The target is a GyrI-like domain-containing protein from Clostridium: MPAATWAIFESSGALPNATQDLTIRIFTEWLLSTGYENTCASQLEIYPEGDIYSSDYKCEILIPFKK

The starting binder is a nanobody, numbered sequentially along its chain: QVQLVESGGGLVQAGGSLRLSCAASGRSSSINTWGWYRQAPGKQRELVAAITSSGRIRYGDFVKGRFTISRGNAKNTVYLQMNSLSVEDTAVYYCAAASLNLSYYALDEEHLYNYWGQGTQVTVSS

Predicted structure:
């Protein structure tokens, strides 16, 4: 998306709860505290190879936003 | 919300060392990313160092092993140990924080940090 700005957050913990919890906090904490607007409803998620049930599993959530 | 206060800046001779501290007050238990940024006159603000609660650490390229970021035991303080300082390190240094873990690749994106201190001047004399 050429004009979009993306925030990239790291999730840590077992799926699916880790990403679900992070997504809630992005919208209830990060977006509210910054005052930025999410530019669309969708988000991207990147799941590297690994044990998705590990408490140390790490993946990324990408949120498009504008100031 | 969260207030950040930097300390430890000052005047130092080239080759010397300084240790910067940043303390958070308010809802500091929700901070998961700490960053140090700097801005010299006429230049853009740039990442010096960042650390996340998940263990990611990133330094600006100019650091070249001279600086070390660390967190305090109580999770409301971050430090920057600055060694082998040169005149080019002269700048206002800012503490920054975000409530969530930023990706390693986003640690240099200043607009993603929710909270900022007022800055502390570091001046390196030749």
């Amino acid at each position: 998306m050429p004009a979009a700005t993306w925030a990239i957050f790291e999730s840590s913990g077992a799926l699916p709860n880790a990403t679900q919890d992070l997504t809630i906090r992005i919208f209830t904490e990060w977006l509210l505290s910054t005052g930025y607007e999410n530019t669309c409803a969708s988000q991207l998620e990147i799941y590297p190879e690994g044990d998705i049930y590990s408490s140390d599993y790490k993946c990324e959530i990408l949120i498009p936003f504008k100031k | 919300q969260v207030q950040l206060v930097e300390s430890g800046g000052g005047l130092v001779q080239a080759g010397g060392s300084l240790r910067l501290s940043c303390a958070a007050s308010g809802r500091s238990s929700s901070i998961n990313t700490w960053g140090w940024y700097r801005q010299a006159p006429g230049k853009q603000r740039e990442l010096v160092a960042a650390i996340t609660s998940s263990g990611r650490i990133r330094y600006g390229d100019f650091v070249k092993g001279r600086f070390t970021i660390s967190r305090g035991n109580a999770k409301n303080t971050v430090y920057l140990q600055m060694n082998s300082l040169s005149v080019e390190d002269t700048a206002v240094y800012y503490c920054a924080a975000a409530s969530l873990n930023l990706s390693y690749y986003a640690l240099d994106e200043e607009h993603l940090y929710n909270y900022w201190g007022q800055g502390t001047q570091v001046t390196v004399s030749s």

All structures and binding effects described here are computed, not measured.

Problem: What does N114W, in the binder's CDR3, do?

Solution: Predicted affinity is lower, so the starting design remains the baseline. N114 hydrogen-bonds to S33 on a target helix, whereas the tryptophan design cannot be placed reliably. The large ring may fit poorly there.

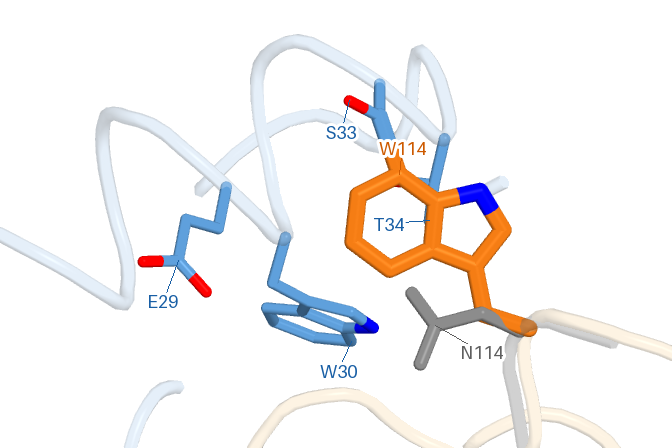
N114W beside target W30 and S33, with the old side chain gray, the new one orange and target residues blue. Throughout, dashed lines are the polar contacts of just the one model drawn; some don't hold up in repeat predictions, and the text doesn't count them.

Problem: How does the CDR3 mutation H111D fare?

Solution: It gives higher predicted affinity and becomes the baseline. Both residues make a backbone hydrogen bond to target Y36 and rest against target K67. Aspartate adds a salt bridge to that positively charged lysine, which probably explains the gain.

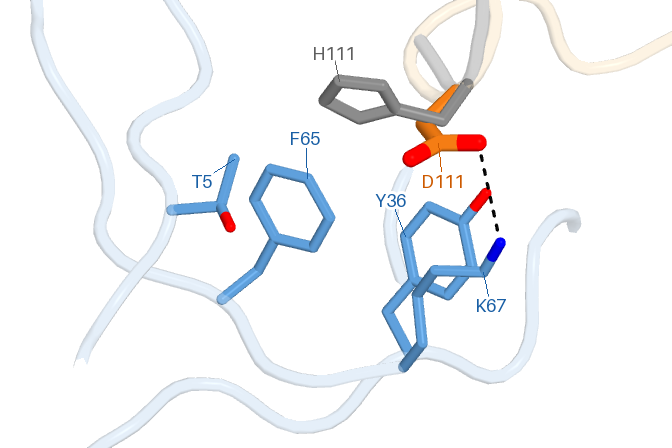
H111D with target Y36, F65 and K67.

Problem: What follows from N32Y in CDR1?

Solution: Predicted affinity is about the same, and the mutation is not kept. N32 only grazes target R25, while tyrosine lies against it. That extra contact appears to add little.

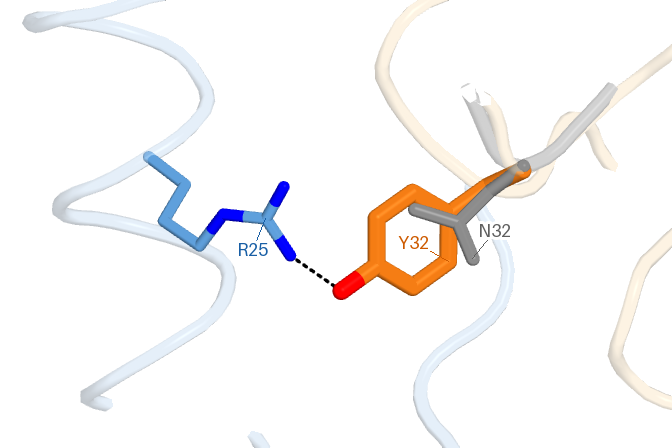
N32Y beside target R25.

Problem: What happens when S54R in CDR2 joins D111E in CDR3?

Solution: Predicted affinity is far lower, and the baseline stands. S54 hydrogen-bonds to target E10 and D111 pairs with target K67, but the new design has no dependable pose for comparison. Both new charges look complementary to those partners, so side-chain length may matter, though neither mutation can be blamed alone.

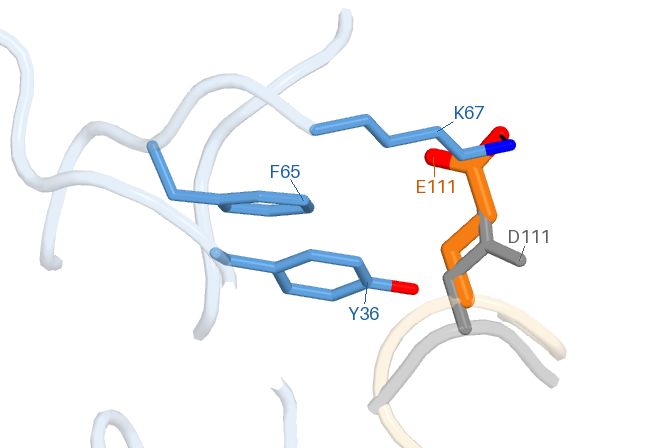
D111E with target Y36, F65 and K67.

Problem: What is the effect of L100Y in CDR3?

Solution: This design has far lower predicted affinity and is dropped. Leucine nestles between the target's strand residue F9 and helix residues L22, R25 and I26. Tyrosine trades L22 and I26 for E29 and W30. Despite new contacts elsewhere, binder D111, L112 and N114 lose their hydrogen bonds to the target, suggesting that the larger ring displaces the rest of the loop.

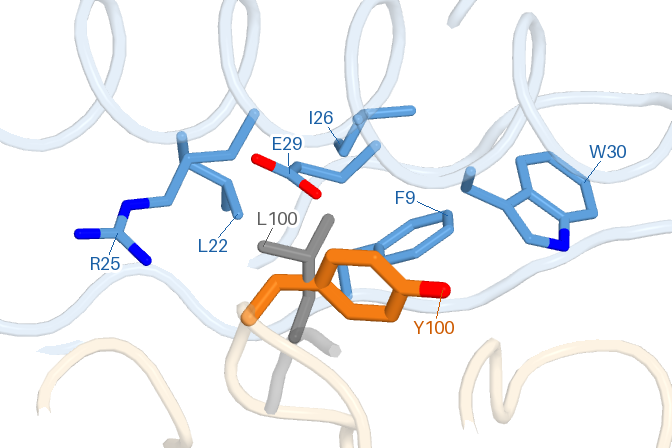
L100Y among target F9, L22, R25, I26, E29 and W30.

Problem: How do the CDR3 mutations S99M and L112D perform together?

Solution: Predicted affinity is lower, so neither is kept. The binder adopts a different pose, with M99 against target F9, R25, I26 and W30, where serine made only glancing contacts. L112 sits against target A7, W30 and F65, but aspartate merely brushes target Y36. Putting a charge in that hydrophobic patch is a plausible cause, though it is not tested alone.

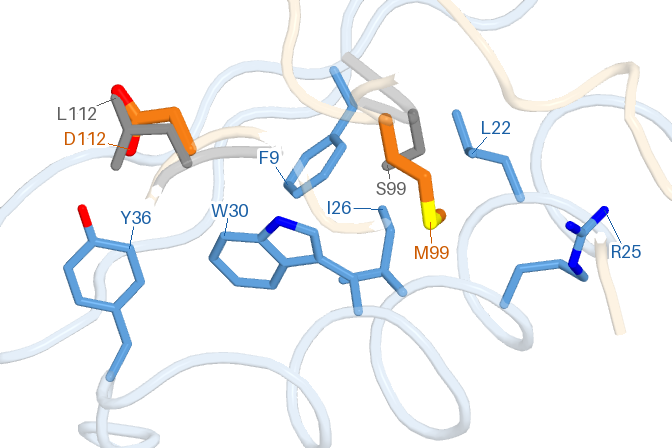
S99M and L112D near target F9, I26, W30 and Y36, with the old binder laid onto the new pose.

Problem: What comes of pairing R56N in CDR2 with N114T in CDR3?

Solution: Predicted affinity is essentially unchanged, and the baseline stays. At position 56, a salt bridge to target E10 becomes a hydrogen bond. T114 touches target S33 without asparagine's hydrogen bond, while binder S99 gains one to target E29. These losses and gains may cancel.

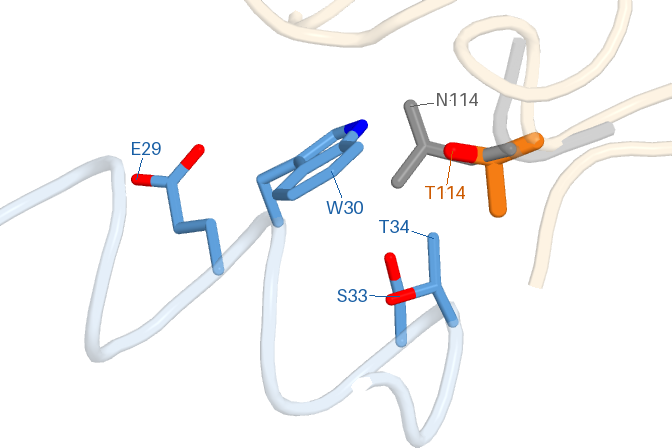
N114T beside target E29, W30 and S33.

Problem: What do S99R and N114Y do in CDR3?

Solution: They give far lower predicted affinity and are discarded. In the baseline, S99 lightly touches target R25, E29 and W30, and N114 hydrogen-bonds to target S33. No reliable pose emerges for the new design. Crowding against this helical surface is possible, and would agree with N114W.

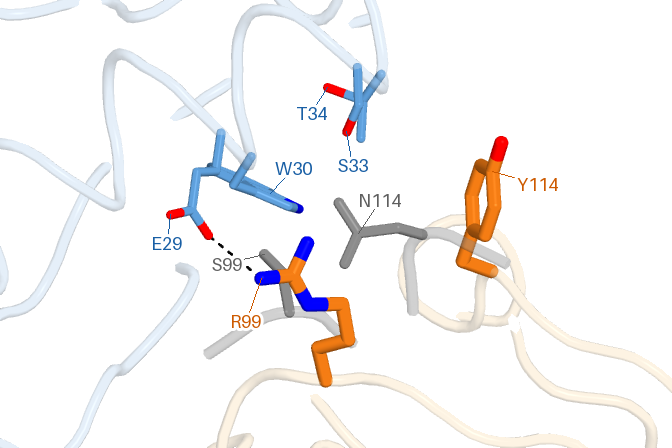
N114Y and S99R with target E29, W30, S33 and T34.

Problem: How does shortening two CDR3 side chains, through E109D and E110D, turn out?

Solution: Predicted affinity is higher, and both mutations enter the baseline. Neither glutamate has a lasting target contact. D109 just grazes target T5 and W6, D110 still has no steady partner, and binder S103 now leans on target E60. These small changes do not clearly explain the gain.

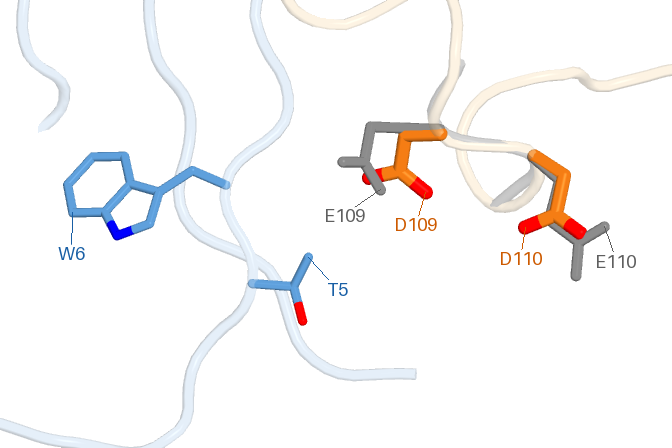
E109D and E110D with target T5 and W6.

Problem: What results from R56L in CDR2 together with D111I in CDR3?

Solution: The pair has lower predicted affinity and is set aside. L56 hardly reaches target E10. I111 keeps the backbone bond to target Y36 but contacts F65 instead of K67, and binder S103 loses its packing against target E60. Removing the salt bridges to E10 and K67 is the likely cost, with the share of each unknown.

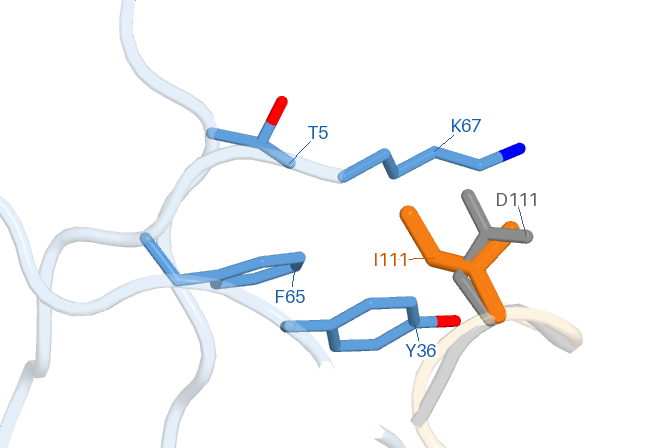
D111I with target Y36, F65 and K67.

Problem: How does the binder respond to S54D in CDR2?

Solution: Its predicted affinity is far lower, so serine stays. The hydrogen bond to target E10 gives way to two negative charges close together, and binder S103 no longer presses on target E60. Aspartate does form a salt bridge with target K58, but repulsion from E10 seems to outweigh it.

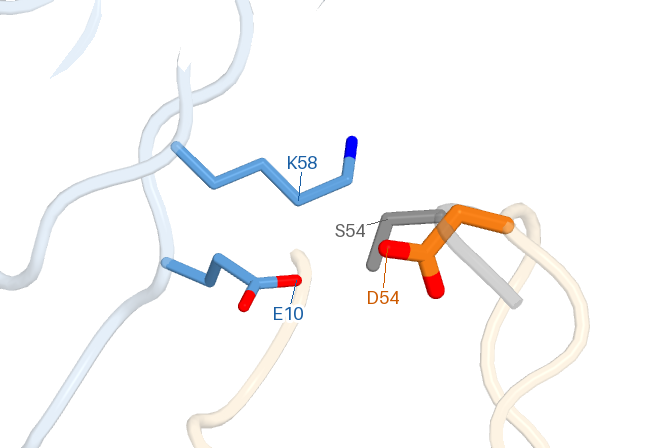
S54D with target E10 and K58.

Problem: What happens with N101R and D111Q, both in CDR3?

Solution: Predicted affinity comes out lower, and the baseline holds. R101 keeps the backbone pairing with target E10 and adds packing and a salt bridge there. Q111 replaces the salt bridge to target K67 with a hydrogen bond, and binder L100 loses touch with target L22. The new charge pair apparently does not offset these losses.

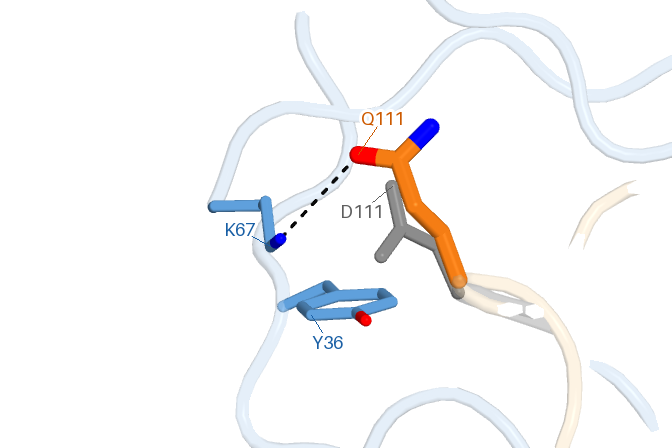
D111Q with target Y36 and K67.

Problem: What does L100F do in CDR3?

Solution: Predicted affinity is lower, and leucine is retained. Phenylalanine keeps leucine's partners and also reaches target W30, but the hydrogen bonds from binder L112 to W30 and from binder N114 to target S33 disappear. As with tyrosine, an aromatic ring seems to disturb contacts further along the loop.

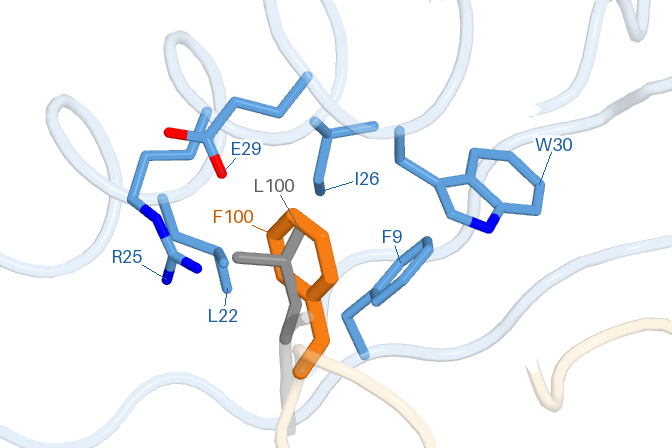
L100F among target F9, L22, R25, I26 and W30.

Problem: How does I31P in CDR1 combine with N114Q in CDR3?

Solution: The design has higher predicted affinity and becomes the baseline. Position 31 has no persistent target contact before or after. The longer glutamine keeps the hydrogen bond to target S33 and also lies against target W30, while binder S99 gains a hydrogen bond to target E29. Those contacts may help, but proline could also contribute by stiffening CDR1.

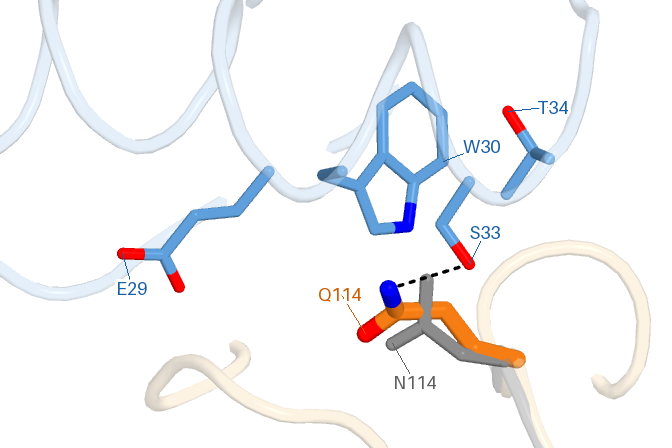
N114Q beside target E29, W30 and S33.

Problem: What is the outcome of D111K with L112W in CDR3?

Solution: Predicted affinity is far lower, and neither is carried forward. K111 loses the salt bridge to target K67, whose charge it now shares. W112 spreads onto target T5, W6 and Y36 but gives up F65 and the backbone bond to W30. Binder S99 also loses its bond to target E29, and binder A106 its contact with target I8. Charge reversal, added bulk or both may be responsible.

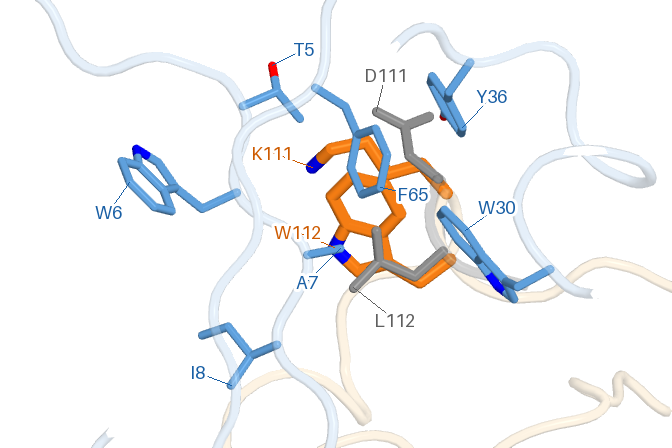
L112W and D111K among target T5, W6, A7, W30, Y36 and F65.

Problem: What does Y115L in CDR3 change?

Solution: Predicted affinity is lower, so tyrosine remains. Y115 only skims target S33, and leucine makes no stable contact. So faint a contact hardly explains the result, though tyrosine might support the loop's shape.

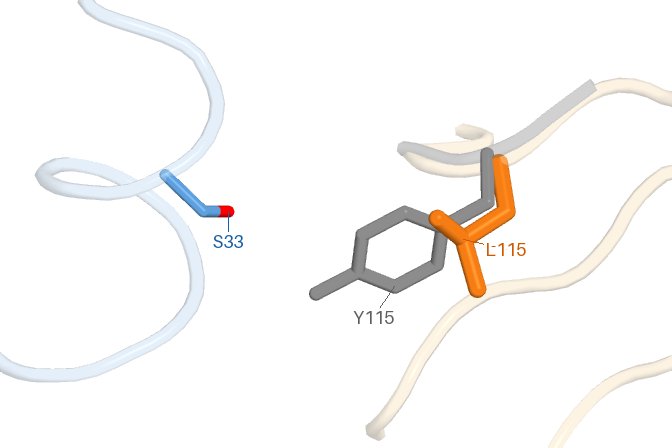
Y115L with target S33.

The best design carries I31P, E109D, E110D, H111D and N114Q, with a confidently modelled interface and far higher predicted affinity than the start: QVQLVESGGGLVQAGGSLRLSCAASGRSSSPNTWGWYRQAPGKQRELVAAITSSGRIRYGDFVKGRFTISRGNAKNTVYLQMNSLSVEDTAVYYCAAASLNLSYYALDDDDLYQYWGQGTQVTVSS

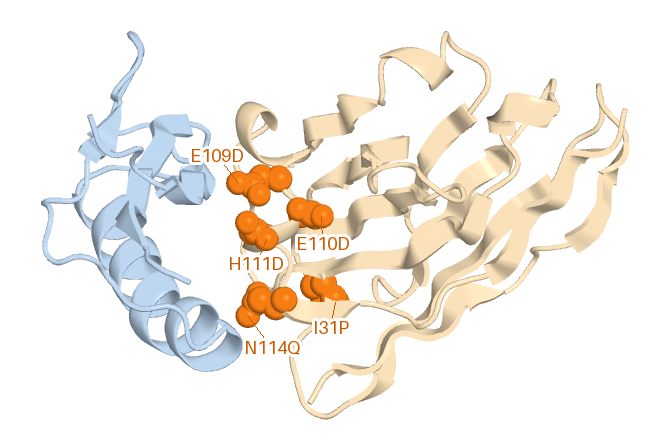
The final complex, with the target pale blue, the binder pale orange and side chains that differ from the start as orange spheres.

Against this target, the predictions favor a CDR3 that pairs with a target strand, through backbone bonds from binder N101 to target E10 and from binder S103 to target I8. Hydrophobic side chains of moderate size accompany that pairing: binder L100 against target F9, L22 and I26, binder L102 against F9, and binder L112 against target A7, W30 and F65.

Around this core, they favor serine at binder position 54 and a polar partner such as arginine at 56, both facing target E10. Aspartate suits position 111, opposite target K67, and glutamine at 114 reaches target S33 and W30. Binder Q114 and P31 are supported only as a pair, as are D109 and D110.

The predictions argue against aromatic rings at binder positions 100 and 114 and a negative charge at 54. Designs that replace D111 or L112 also have lower predicted affinity, although each carries a second mutation. An added contact is expected to help little when it costs the hydrogen bonds and charge pairs already in place.